The surface covered by the binder combined hydrophobic and aromatic side chains with charged and polar groups, spread across strands, loops and short helical stretches. It belonged to an SH3 domain-containing protein from Flavobacterium, and the starting design, a helical minibinder of 80 residues, faced it mainly with its third and fourth helices. All structures and outcomes were computed rather than measured, so each statement about binding is a prediction drawn from a modelled interface.

Target sequence: MKALYHFIVLVFALFSANTYSQETTHQEETQKVYVLKPVPNHAYQHVYFPKTNFIKKRGGFENYEALVGKKVVVVNKIKEKKEGWIVLLKLEDGGKFFGVYQTIEAHLEKAIEKGELEIAL

Starting binder sequence: DPEIEMILRGLDMLEQNSEILKSYLSTESLVRIMVNLYDLEDVAEEYFGGDQRLLDKISETRFFVGDLYLEKIEEDAANQ

Every edit was made in the binder, and each mutant was compared with the parent sequence, meaning the best design at that point.

The first mutant combined glycine 10 to alanine, threonine 27 to glutamine and arginine 32 to lysine, and was predicted to be tolerated. As the binder shifted, Ala10 rested on target Phe12 and Lys32 grazed target Tyr20, while position 27 still had no lasting partner. The parent sequence was kept.

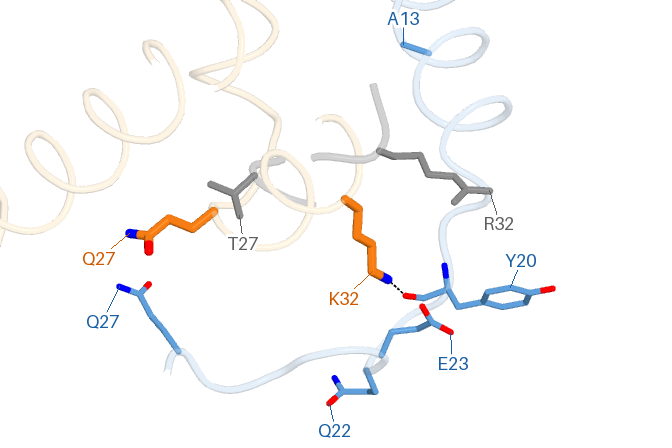
Arginine 32 to lysine and threonine 27 to glutamine near target Tyr20 and Gln22, with old side chains gray, new ones orange and target residues blue. In every panel, a dashed line is a polar contact in that particular model; the text follows the consensus of the predictions, so the two can differ.

With leucine 14 to methionine, tyrosine 47 to glycine and leucine 70 to lysine, the modelled interaction got weaker. In the fourth helix, Leu70 had lain against target Val75, Lys90 and Thr103. Lysine hydrogen-bonded to target Gln102 but left Val75, and a positive charge beside Lys90 may have been unfavorable. Met14 broadened its hydrophobic contacts and position 47 stayed off the interface, although either edit could have affected the binder's fold.

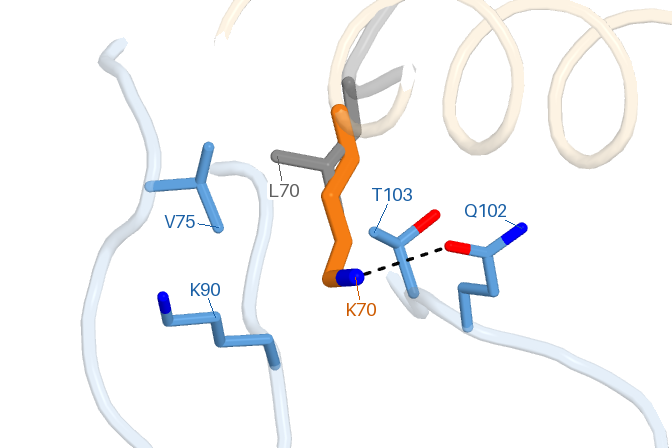
Leucine 70 to lysine beside target Val75, Lys90, Gln102 and Thr103.

Aspartate 67 to valine, made alone, was predicted to be severely damaging, and the binder could no longer be placed reliably. From the fourth helix, Asp67 had formed a salt bridge with target Arg58 and hydrogen bonds to target Gln102 and Thr103, including their backbone. A valine side chain has neither charge nor hydrogen-bonding groups, so the loss of this network was the likely cause.

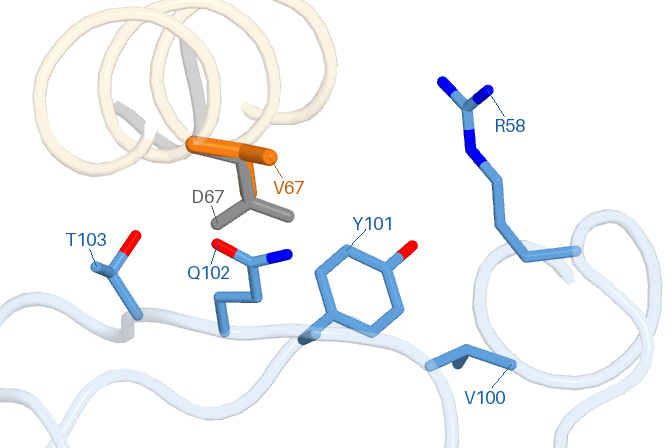
Aspartate 67 to valine among target Arg58, Gln102 and Thr103.

The modelled interaction weakened after leucine 11 to valine, tyrosine 69 to serine and glutamate 71 to arginine. Tyr69 had covered target Val75, Asn76 and Leu88 and hydrogen-bonded to Asn76, whereas the short serine only brushed Leu88. Arg71 preserved the hydrogen bond to target Gln102, and position 11 had no steady partner. Removal of the ring was thus a plausible explanation, though it was not tested separately.

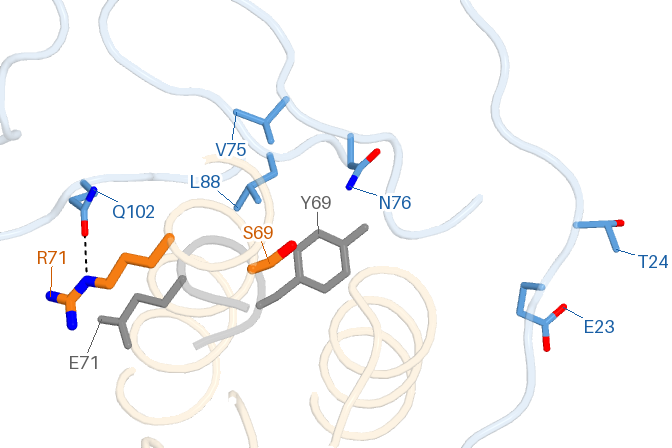
Tyrosine 69 to serine and glutamate 71 to arginine with target Val75, Asn76, Leu88 and Gln102.

Leucine 30 to phenylalanine, in the third helix, left the modelled interaction essentially unchanged. Neither side chain engaged the target consistently. The binder moved and its first helix picked up contacts, but the edit was not retained.

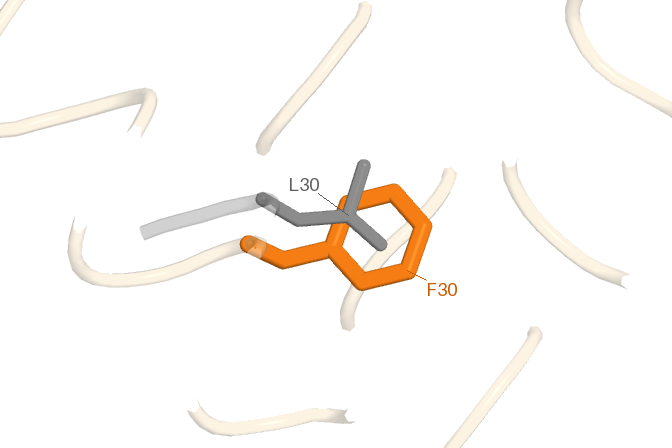
Leucine 30 to phenylalanine, with no target residue near enough to be drawn.

Arginine 32 to lysine was predicted to be tolerated on its own. The arginine had lacked a stable partner, and the lysine, with the same charge, settled against target Ala17 to no evident benefit.

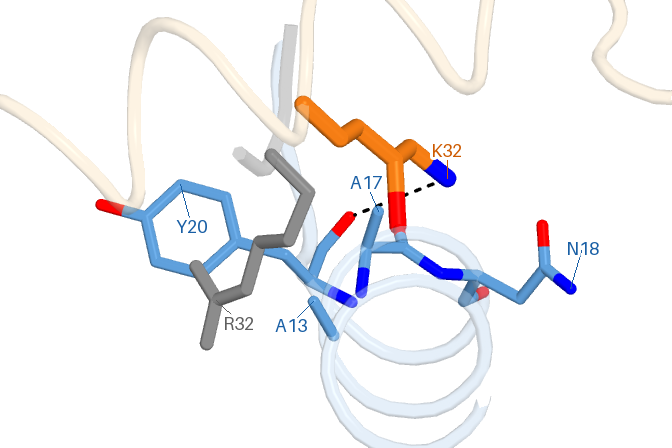
Arginine 32 to lysine near target Ala17, Asn18 and Tyr20.

Glutamate 28 to aspartate, isoleucine 33 to phenylalanine and valine 43 to isoleucine together made little difference to the modelled interaction. These third-helix positions gave up their contacts with target Gln22, Leu14, and Ala3 and His6, respectively. Such contacts near the target's amino terminus were apparently dispensable, or were offset by others formed as the binder moved.

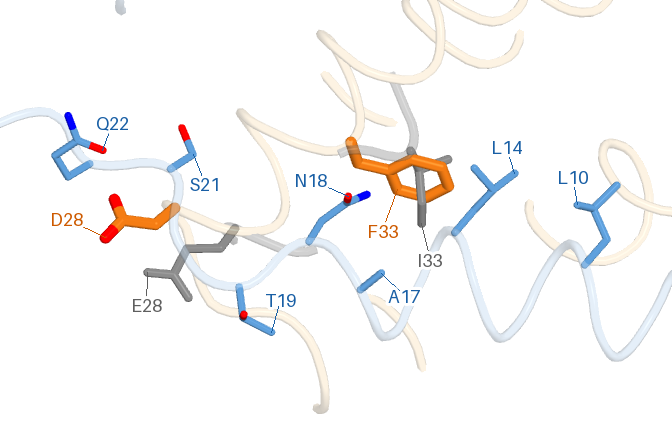
Glutamate 28 to aspartate and isoleucine 33 to phenylalanine near target Leu14 and Gln22.

Glycine 10 to alanine alone was predicted to be tolerated. Alanine generally suits a helix better than glycine, but here a marginal contact with target Phe7 disappeared and nothing replaced it. The starting design remained the parent sequence.

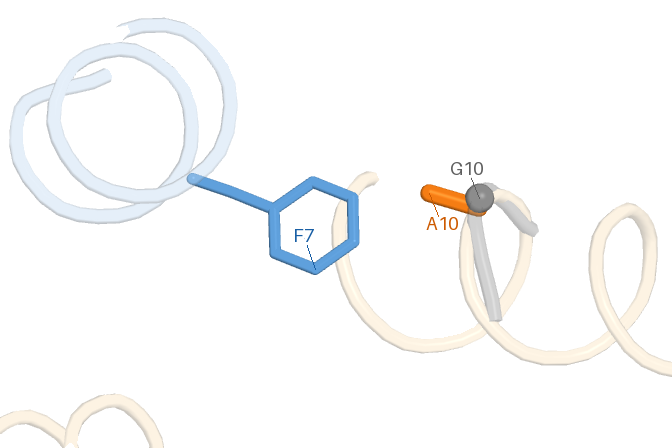
Glycine 10 to alanine beside target Phe7.

A mutant carrying valine 35 to glutamine, aspartate 39 to glutamate and phenylalanine 63 to glutamine was predicted to be damaging. In the fourth helix, Phe63 had nestled among target Tyr48, Phe49, Pro50, Tyr101 and Ile104. Glutamine retained only Pro50 and Tyr101, and its new hydrogen bond to the target Thr103 backbone probably could not replace the buried ring. Binder Glu60 also lost hold of Tyr101. The other edits looked milder, since Glu39 kept the salt bridge with target Lys79 and Gln35 added a hydrogen bond to the target Ile78 backbone.

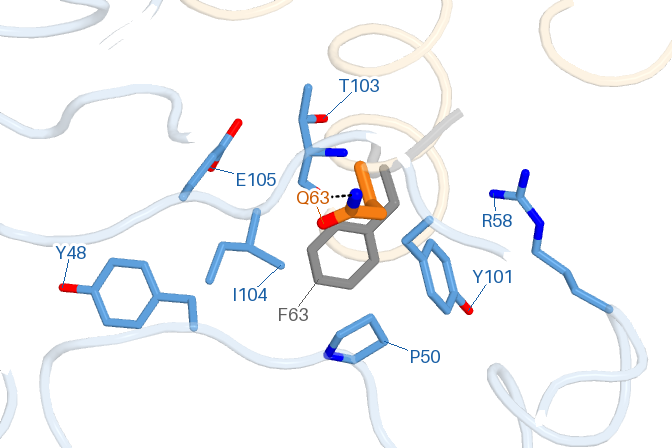
Phenylalanine 63 to glutamine among target Tyr48, Pro50, Tyr101 and Ile104.

The modelled interaction held steady with isoleucine 73 to leucine. This fourth-helix position went from having no regular partner to skimming target Val75, a small change in keeping with an exchange of similar hydrophobic side chains.

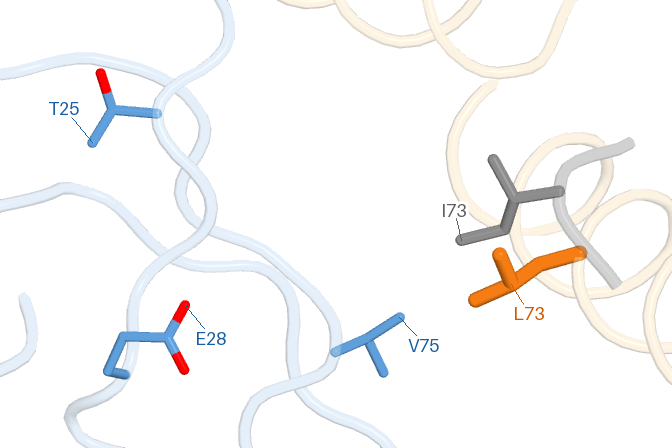
Isoleucine 73 to leucine near target Val75.

Phenylalanine 63 to leucine, leucine 70 to methionine and glutamate 71 to valine made the modelled interaction much weaker. Leu63 no longer reached target Tyr48 or Phe49, Met70 lost target Lys90, and Val71 could not hydrogen-bond to target Gln102. The unedited binder Asp67 also lost its hydrogen bonds to target Thr103. Hydrophobic character alone therefore seemed insufficient along this helix, although the individual effects could not be separated.

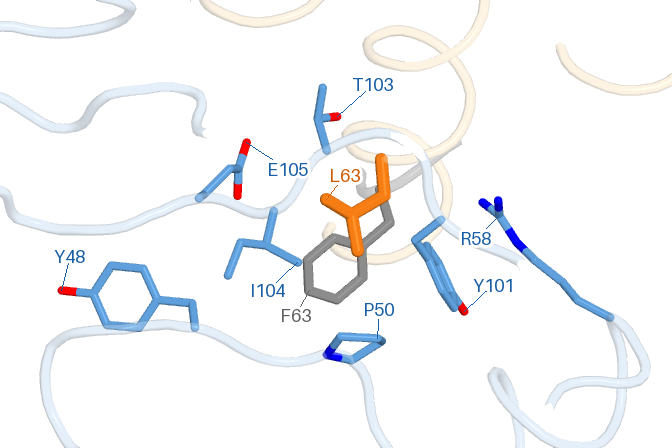
Phenylalanine 63 to leucine with target Tyr48, Pro50, Tyr101 and Ile104.

Threonine 27 to glutamine, leucine 30 to phenylalanine and arginine 32 to lysine were predicted to be advantageous together, and this mutant became the parent sequence. Local contacts did not explain the gain, for Gln27 and Phe30 had no steady partners and Lys32 merely grazed target Asn18 and Thr19. The binder did shift, bringing its Asp56 against target Phe54. Each edit had appeared earlier in a neutral mutant, so the benefit may have depended on the combination.

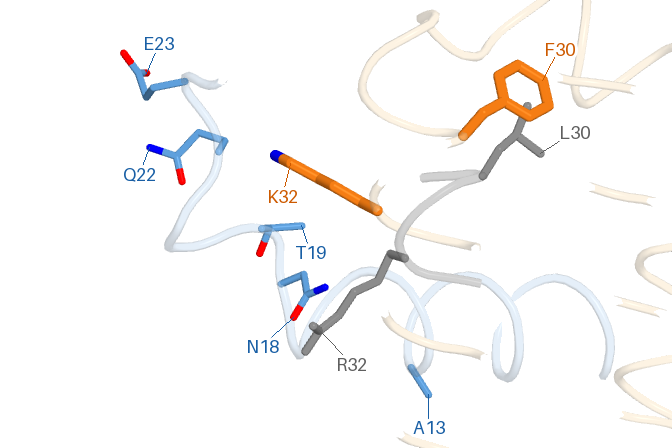
Arginine 32 to lysine and leucine 30 to phenylalanine, with target Asn18, Thr19 and Gln22.

On this new background, phenylalanine 64 to tyrosine made the modelled interaction stronger and was carried forward. With or without the hydroxyl, this fourth-helix ring made only glancing contact with target Arg58. The effect was probably indirect: the binder repositioned so that its Gln27 hydrogen-bonded to target Asn76 and its Phe30 leaned on the same residue, while its Val31 and Val35 left target Ile78.

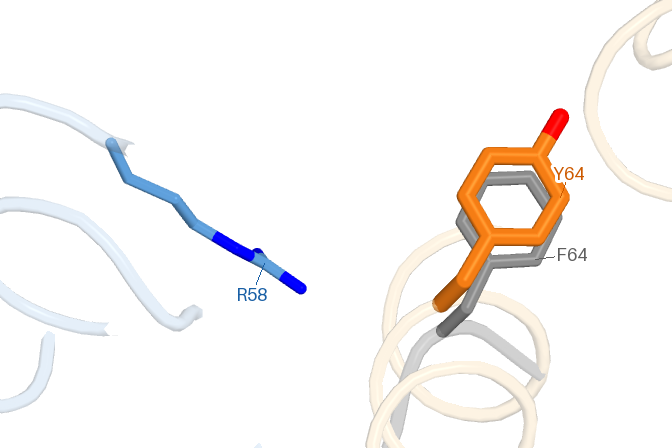
Phenylalanine 64 to tyrosine beside target Arg58.

The combination of isoleucine 33 to tyrosine, arginine 62 to leucine and leucine 70 to phenylalanine was predicted to be highly damaging, and gave no dependable bound arrangement. Ile33 had been free of the target, but Arg62 had formed a salt bridge with target Glu105 that leucine could not supply. A rigid ring may also have fitted poorly where Leu70 had met target Val75, Lys90 and Thr103.

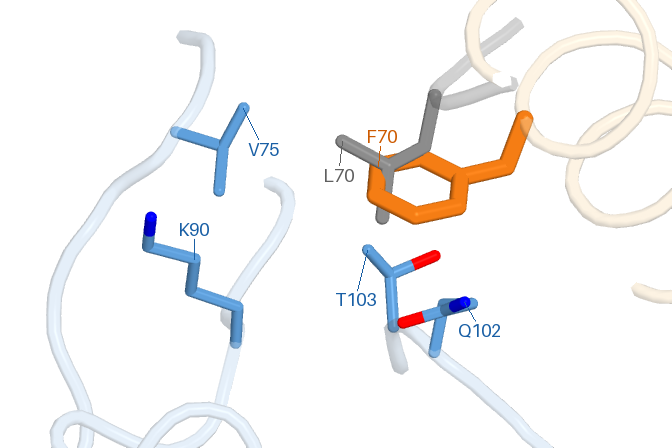
Leucine 70 to phenylalanine among target Val75, Lys90 and Thr103.

After glutamate 28 to histidine, methionine 34 to valine and tyrosine 69 to aspartate, the modelled interaction was far weaker. His28 found target Ala17, but the shorter Val34 scarcely reached target Ile78 and Glu105, on which methionine had rested. Asp69 abandoned target Val75 and Asn76, and binder Gln27 and Phe30 lost Asn76 as well. As with serine, a small polar residue at position 69 seemed unable to cover this strand.

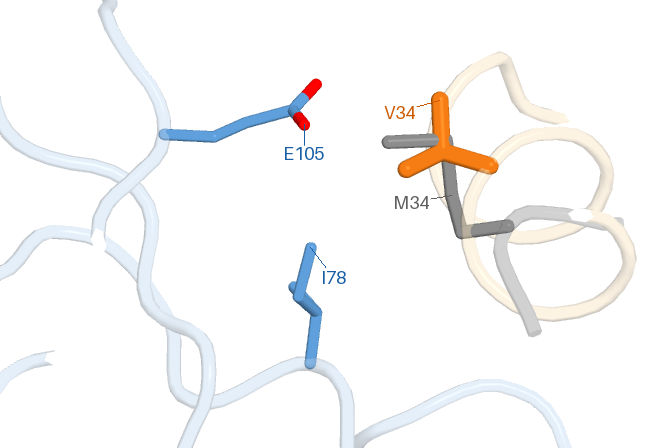
Methionine 34 to valine facing target Ile78 and Glu105.

Glutamate 28 to lysine, lysine 32 to arginine and asparagine 36 to glycine were predicted to be tolerated, and the parent sequence stood. Lys28 lay against target Thr24, Arg32 brushed target Thr19, and Gly36 kept only a trace of the contact with target Phe15. Accepting both a charge reversal and the removal of a side chain suggested that this side of the third helix contributed little.

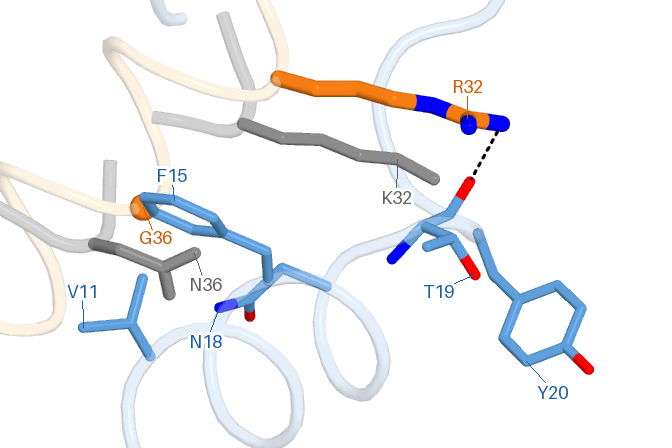
Lysine 32 to arginine and asparagine 36 to glycine near target Phe15 and Thr19.

Glutamine 27 to asparagine, phenylalanine 63 to methionine and aspartate 67 to glutamine sharply weakened the modelled interaction. Asn27 fell short of hydrogen-bonding to target Asn76, and Met63 lost target Phe49 and Ile104. The neutral Gln67 still bonded to the target Gln102 backbone but gave up target Arg58 and Thr103, and binder Glu60 lost its own salt bridge to Arg58. Together with the valine result, this suggested that position 67 needed the charge and short reach of aspartate.

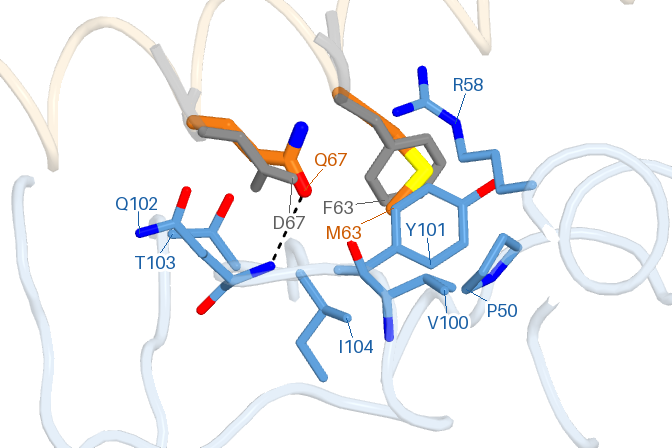
Aspartate 67 to glutamine and phenylalanine 63 to methionine among target Pro50, Arg58, Tyr101, Gln102 and Thr103.

Phenylalanine 30 to leucine, glutamate 60 to aspartate and glycine 66 to proline were predicted to be very damaging. Phe30 had by then spanned target Asn76, Ile78 and Leu88, none of which leucine held. Asp60 kept the salt bridge with target Arg58 and added one with target Lys57, but lost target Tyr101. Pro66 met target Leu88, yet proline lacks a backbone amide hydrogen and may have distorted the fourth helix.

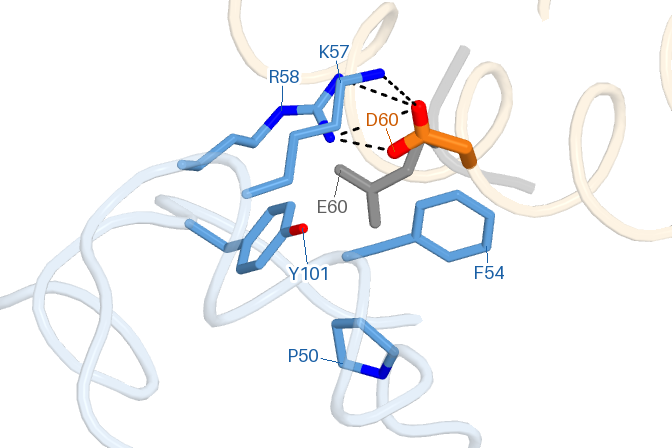
Glutamate 60 to aspartate with target Phe54, Lys57, Arg58 and Tyr101.

The best design overall thus carried threonine 27 to glutamine, leucine 30 to phenylalanine, arginine 32 to lysine and phenylalanine 64 to tyrosine. Its interface was modelled with confidence, and its predicted interaction was stronger than that of the starting design.

Final binder sequence: DPEIEMILRGLDMLEQNSEILKSYLSQESFVKIMVNLYDLEDVAEEYFGGDQRLLDKISETRFYVGDLYLEKIEEDAANQ

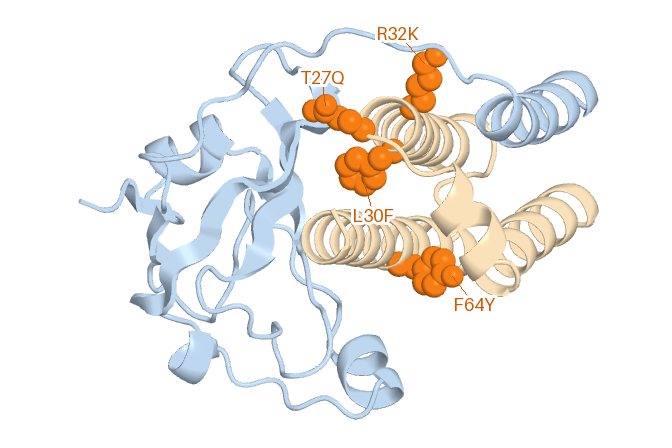
The final complex, with the target pale blue, the binder pale orange and side chains that differ from the start as orange spheres.

The predictions favored an interface centered on the binder's fourth helix, with the clearest evidence for a short acidic side chain at position 67 joining target Arg58 to the loop at Gln102 and Thr103. Evidence from combined edits supported an aromatic ring at 63 against target Phe49, Pro50, Tyr101 and Ile104, tyrosine at 69 over target Val75 and Asn76, and leucine at 70. It also pointed to keeping Glu60, long enough for both target Arg58 and Tyr101, and Arg62 opposite target Glu105. Tyrosine was preferred to phenylalanine at 64, where it accompanied the engagement of the target strand from Asn76 to Ile78 by binder Gln27 and Phe30, alongside Met34. Binder positions facing the target's amino-terminal region were comparatively permissive. The models argued against neutralizing position 67, replacing the rings at 63 or 69 with smaller side chains, and, less certainly, placing proline in the fourth helix.